# Nanobody edits against an MPN domain protein

A loop tryptophan marked this site on an MPN domain-containing protein from Rhodospirillales, alongside a glutamate and a helical patch. All structures and binding changes here were computed, and none was measured at the bench.

Target: MTAGPPIRLTRAVLGAVCAHARAALPAECCGLLLGPAGAPVLADEAVASANLAPAGGLDAFEIDTALHLALQRRARDAGRRILGLYHSHPGGLPIPSARDRAGAWDHGLVWLIVGDGGIVRAWRPGVHGFTEAAVEVDP

Starting nanobody: QVQLQESGGGLVQAGGSLRLSCAVSGISVSRLRMYWYRQAPGKQRELVAIILTSGSTLYADSAKGRFTISRDNTKNTVYLQMDNLKPEDTAVYYCNAFNSGNRYWGQGTQVTVSS

Predicted complex (target, then binder):
Amino acid sequence: MTAGPPIRLTRAVLGAVCAHARAALPAECCGLLLGPAGAPVLADEAVASANLAPAGGLDAFEIDTALHLALQRRARDAGRRILGLYHSHPGGLPIPSARDRAGAWDHGLVWLIVGDGGIVRAWRPGVHGFTEAAVEVDP
Amino acid sequence: QVQLQESGGGLVQAGGSLRLSCAVSGISVSRLRMYWYRQAPGKQRELVAIILTSGSTLYADSAKGRFTISRDNTKNTVYLQMDNLKPEDTAVYYCNAFNSGNRYWGQGTQVTVSS
Repeated sequence: MTAGPPIRLTRAVLGAVCAHARAALPAECCGLLLGPAGAPVLADEAVASANLAPAGGLDAFEIDTALHLALQRRARDAGRRILGLYHSHPGGLPIPSARDRAGAWDHGLVWLIVGDGGIVRAWRPGVHGFTEAAVEVDP
Repeated sequence: QVQLQESGGGLVQAGGSLRLSCAVSGISVSRLRMYWYRQAPGKQRELVAIILTSGSTLYADSAKGRFTISRDNTKNTVYLQMDNLKPEDTAVYYCNAFNSGNRYWGQGTQVTVSS
């Protein structure tokens, strides 16, 4: 069941997210999604993060905190927002794991998850867990 | 199992100070990366300060020079000392912890700075 409006991505963002997921194998990749403040949501920039999770990031992800702080400043200064994050599930489904559910307390953020075969699905966290959002890709 | 509880918020005049606490149960704070975030009304949540397991700290530009994050391993508590408070520091402040791919969040504590 899809909840709320679709998540729009530029072709460049989709390409960058998928390329990062492939390059990080067998580890999870992760990064942040940026775009204009306001609605509708349009992610027009993806910024790759080193995955700081332990054990080489094979089954978890953590965004680089220095990068997060830098992007927070840059987005504020440019009238943009950090819209969400992306990460991959190497060899797995593009759906939230139990660990993703436990870590997703900021319900204003969108999550893109890249599964096996480069399949991308988008999710919005809520009080009762994640609800899938349709992905729309701009030309 | 792991729980975080913030306290120490309140109403304070501009120029004043507050110390926020994040009491941790279920795991030693020495094994955690600990974060303070804040969210002002109508604004996106922002990262304020981090203390790594090594004890190294990082600060957002808005916090540098005024806020200090610290850790007391014997009390299993992380602090955010906030000095020279300004009305724009008004927000709900949240602590967050990361350990081995798991993330934990507190419920938040309100800080209100009057002019």

Numbering is sequential along each chain, not an antibody scheme. Edits always refer to the binder. Each mutant was built on and compared with the reference, the best design so far.

## 1. R33N and L58I

R33 in CDR1 formed a salt bridge with target E62, while L58 in CDR2 grazed target T65, A66 and L69. Predicted affinity was lower. No reliable pose emerged, possibly because neutral asparagine could not replace the charge pair.

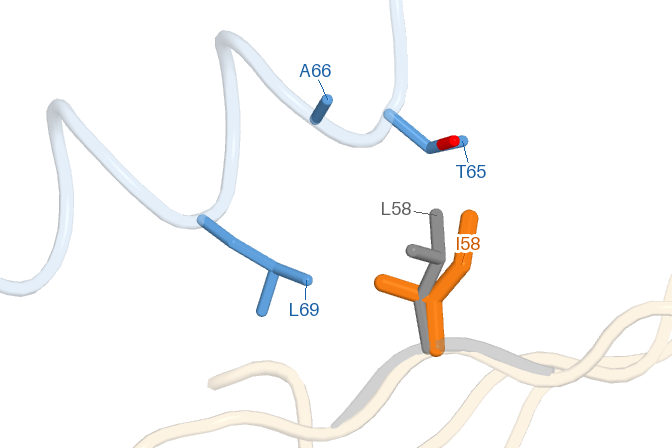
L58I overlaid on the reference pose near target T65, A66 and L69, with the old side chain gray, the new orange and the target blue. Each close-up shows one of several predicted models, with close polar atoms joined by dashes; the text follows the consensus of the predictions, so the two can differ.

## 2. R103K

R103 in CDR3 only brushed target E62, A102 and G103. The edit was predicted to strengthen binding and was kept. K103 packed against target W105, and the binder's own W105 gained contact with target A102 and G103. The slimmer lysine may have let the surfaces settle closer.

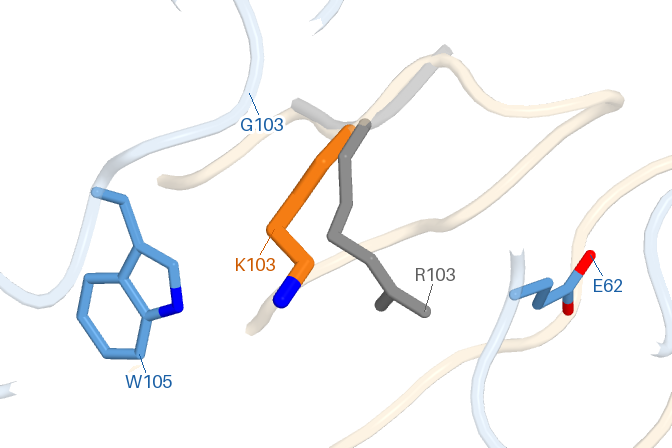
R103K with target E62, G103 and W105.

## 3. L58I and S100A

L58 rested on target A66 and L69, and the backbone of CDR3's S100 hydrogen-bonded to target R99. This mutant was expected to be a much weaker binder. Its placement was uncertain, and neither edit could be singled out.

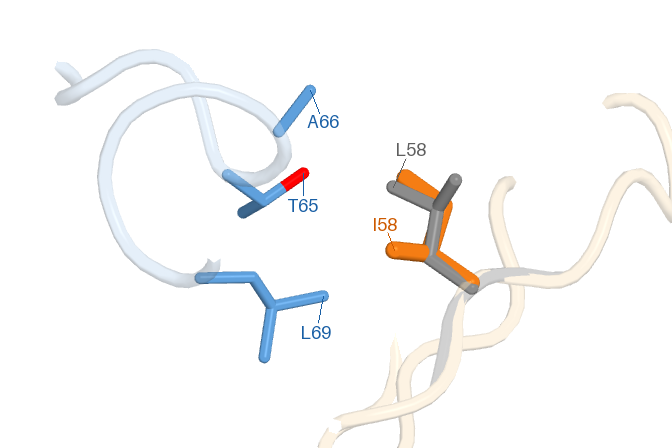
L58I overlaid on the reference pose near target T65, A66 and L69.

## 4. L52Q

L52 in CDR2 made marginal contact with target T65. Predicted affinity rose, and this became the reference. Q52 was equally peripheral, so contacts did not explain the gain, though a polar group may suit a partly exposed position.

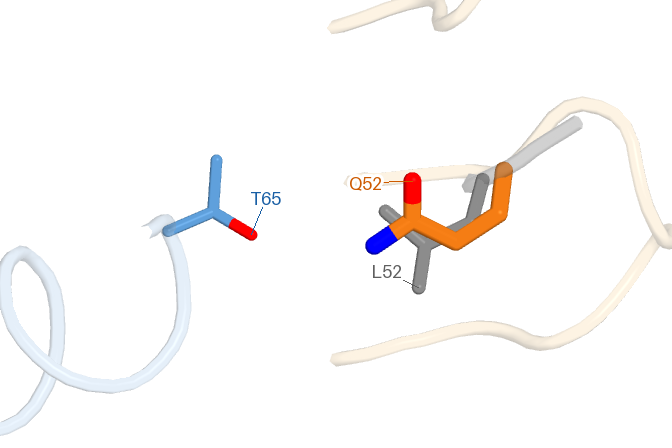
L52Q beside target T65.

## 5. F98L and K103L

F98 in CDR3 lay against target E62, and K103 now skimmed target A102, G103 and W105. The pair was predicted to impair binding severely. No dependable pose remained; losing either the ring or the charge could have mattered.

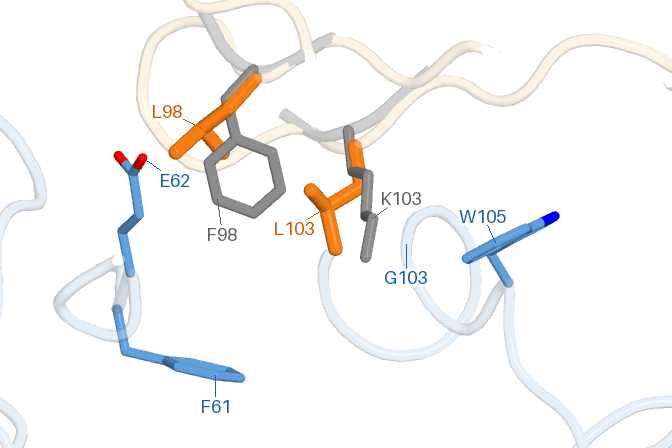
F98L and K103L overlaid on the reference pose near target F61, E62, G103 and W105.

## 6. F98G and S100I

F98 packed on target E62, and S100 held its backbone bond to target R99. A weaker binder was expected. Neither new residue kept a stable contact, and binder Y37, Y94 and N96 all left target W105. Flexible glycine and branched isoleucine may have reshaped CDR3.

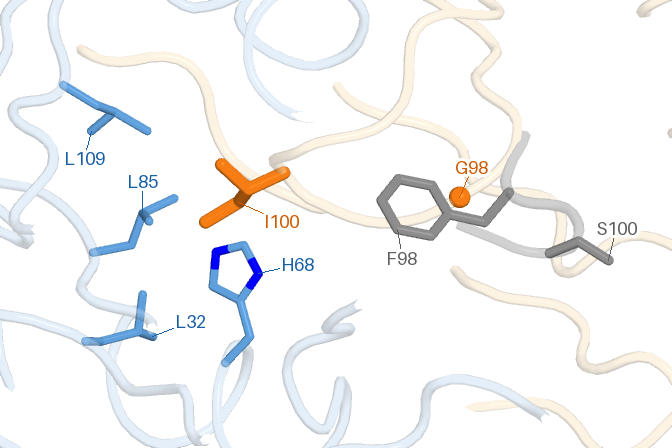
F98G and S100I, with the old binder overlaid on the new pose, and target L32, H68, L85 and L109.

## 7. R33Y and L58N

R33 paired with target E62, and L58 touched target A66. Predicted affinity fell sharply. The complex could not be placed with confidence, plausibly because both a positive charge and a nonpolar contact were gone.

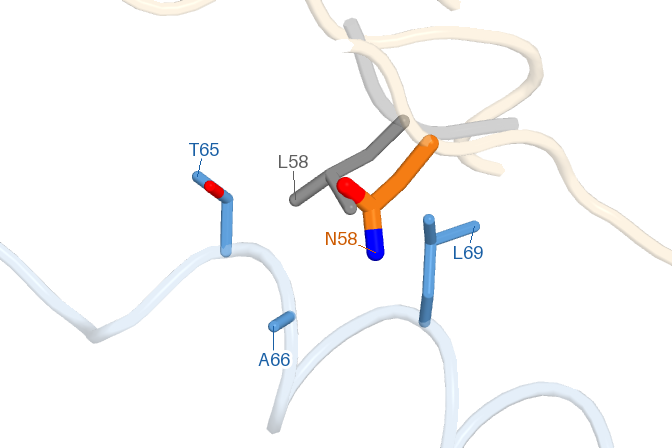
L58N with target T65, A66 and L69.

## 8. N96D and S100L

N96 in CDR3 packed against target W105, while the S100 backbone bonded to target R99. These edits were predicted to weaken binding greatly. D96 stayed on the tryptophan and L100 reached target P54, but the R99 bond vanished and binder Y94 left the tryptophan. Burying a carboxylate against that ring may have been costly.

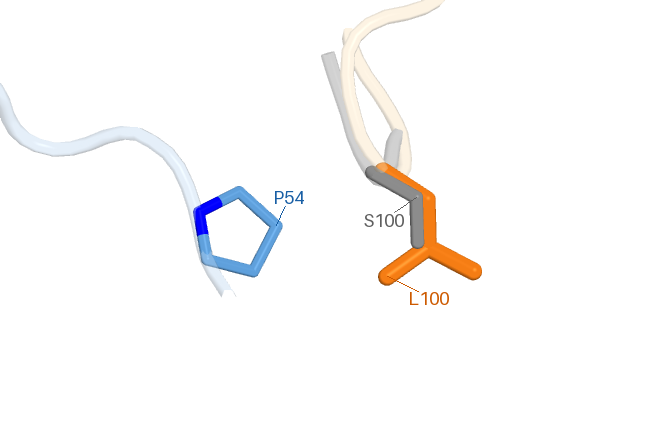
S100L beside target P54.

## 9. R33V and Q52L

R33 supplied the salt bridge to target E62, and Q52 grazed target T65. The mutant was expected to bind far more weakly, and had no reliable pose. It differed from the well-placed mutant 2 only by R33V, which implicated the lost arginine.

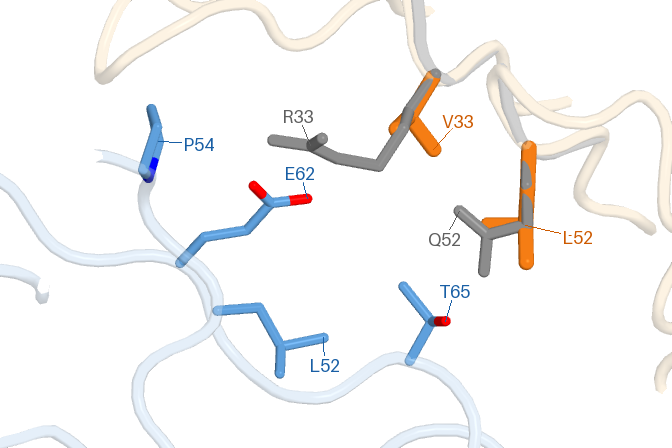
R33V and Q52L overlaid on the reference pose near target L52, P54, E62 and T65.

## 10. N96M

N96 sat against target W105. Predicted affinity was much lower. With no trustworthy pose the cause was unclear, though methionine may have been too long for the space.

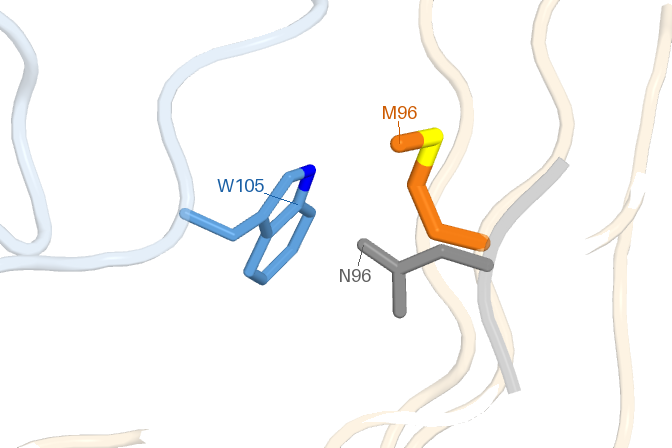
N96M beside target W105.

## 11. Y35Q and S100N

Y35 in CDR1 hydrogen-bonded to target E62 and packed on T65; S100 bonded to target R99. Together the edits were predicted to improve binding, and both were carried forward.

Q35 packed on and hydrogen-bonded to target T65, while N100 kept the R99 bond and reached target P54. Binder F98 gained target T65, the G101 backbone bonded to target E62, and K103 bonded to the backbone of target F61. Binder Y37 and N96 left target W105, and binder W105 left target A102. The added hydrogen bonds probably outweighed the lost packing.

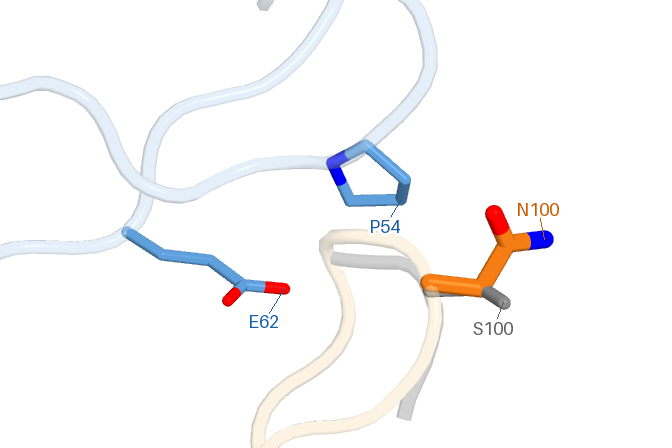
S100N with target P54 and E62.

## 12. Q35T and N100S

Q35 engaged target T65, and N100 met target P54 and R99. Shortening both was predicted to weaken binding considerably. T35 held no lasting contact, S100 only brushed P54, and the G101 bond to target E62 disappeared. New contacts, including a salt bridge from binder R45 to target D106, apparently could not make up for the lost reach.

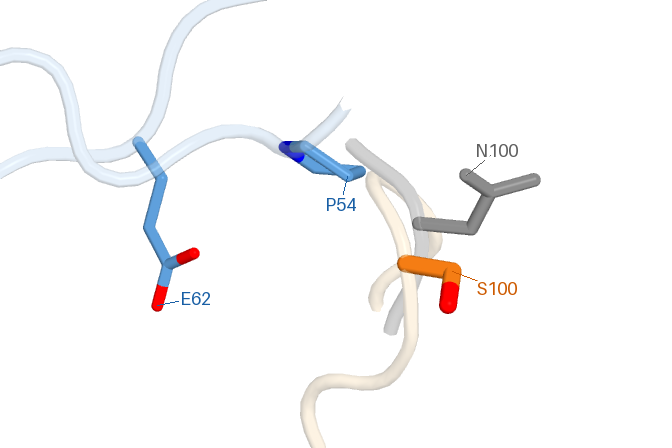
N100S with target P54 and E62.

## 13. Y59R and N99D

Y59 in CDR2 lightly touched target L69, as N99 in CDR3 did target E62. Predicted affinity dropped. R59 remained marginal, D99 made no consistent contact, and binder G101 lost its bond to E62. Repulsion between aspartate and that glutamate was one possible cause.

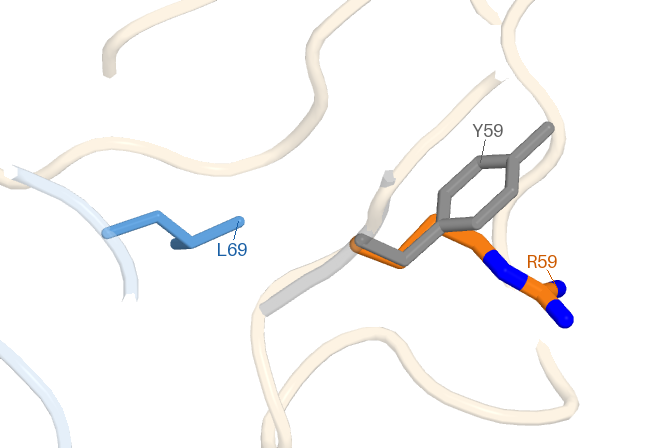
Y59R beside target L69.

## 14. L58D

L58 packed on target A66. The edit was predicted to impair binding. D58 traded A66 for target L69 and a salt bridge with target R73, which binder K64 also approached. An exposed charge pair may not have repaid the loss of nonpolar packing.

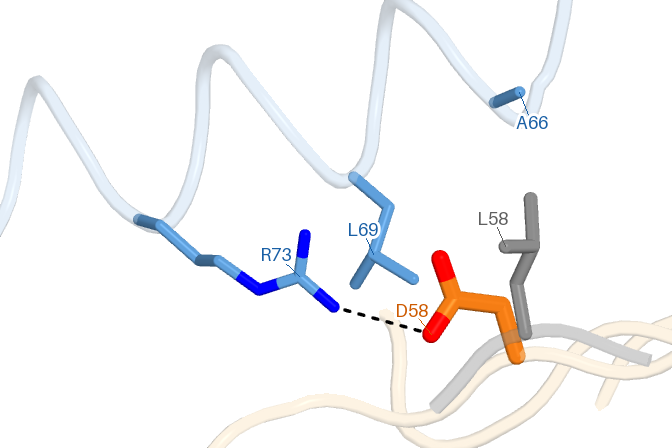
L58D with target A66, L69 and R73.

## 15. F98H and N99H

F98 covered target E62 and T65, while N99 skimmed E62. This mutant was expected to be a stronger binder and became the reference. H98 kept only E62, H99 had no persistent contact, and binder Q107 gained target W105. A polar ring may suit the glutamate better, but the edits were not separated.

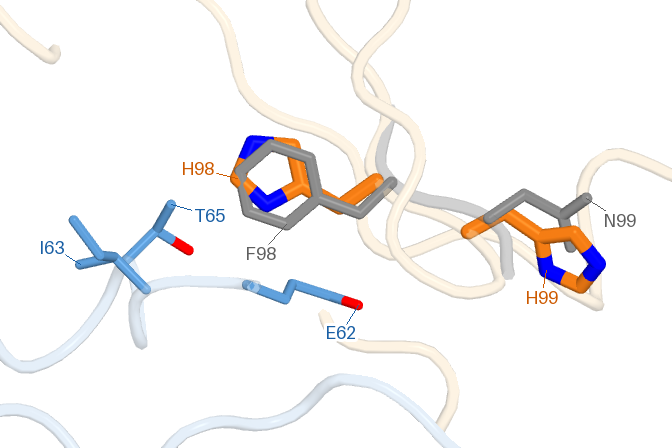
F98H and N99H with target E62, I63 and T65.

## What the target wants

Mutant 15 was the best overall, carrying Y35Q, L52Q, F98H, N99H, S100N and R103K. It had a confident modelled interface and much higher predicted affinity than the start.

Final nanobody: QVQLQESGGGLVQAGGSLRLSCAVSGISVSRLRMQWYRQAPGKQRELVAIIQTSGSTLYADSAKGRFTISRDNTKNTVYLQMDNLKPEDTAVYYCNAHHNGNKYWGQGTQVTVSS

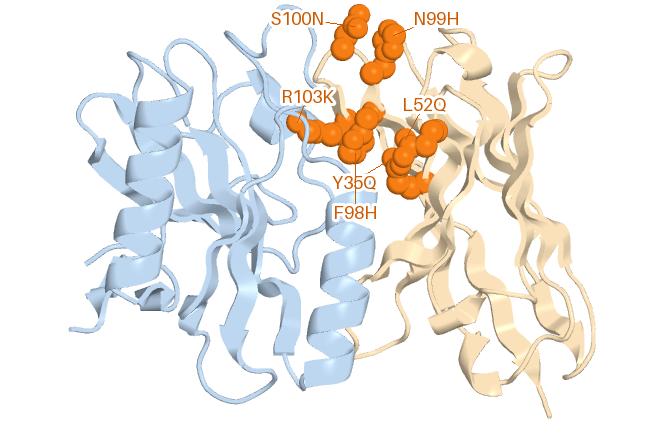
The final complex, target pale blue and binder pale orange, with changed side chains as orange spheres.

Around target E62, the predictions favored a positive arginine at binder position 33, a ring at 98 and a backbone bond from G101. They favored amides at 35 and 100, reaching target T65 and P54, though these were changed only together. Lysine at 103 and glutamine at 52 each helped alone.

On the target helix, nonpolar binder L47, I50 and L58 covered H68, L69, T65 and A66, with binder D61 pairing with target R73. Binder N102 bonded to target R99, and binder W105 and Q107 flanked target W105. Of these positions, only 58 was varied.

The predictions argued against replacing R33, L58 or N96 and, less certainly because the edits were paired, against aliphatic residues at 98 or 100 and an acid at 99. A new salt bridge was no guarantee of higher predicted affinity.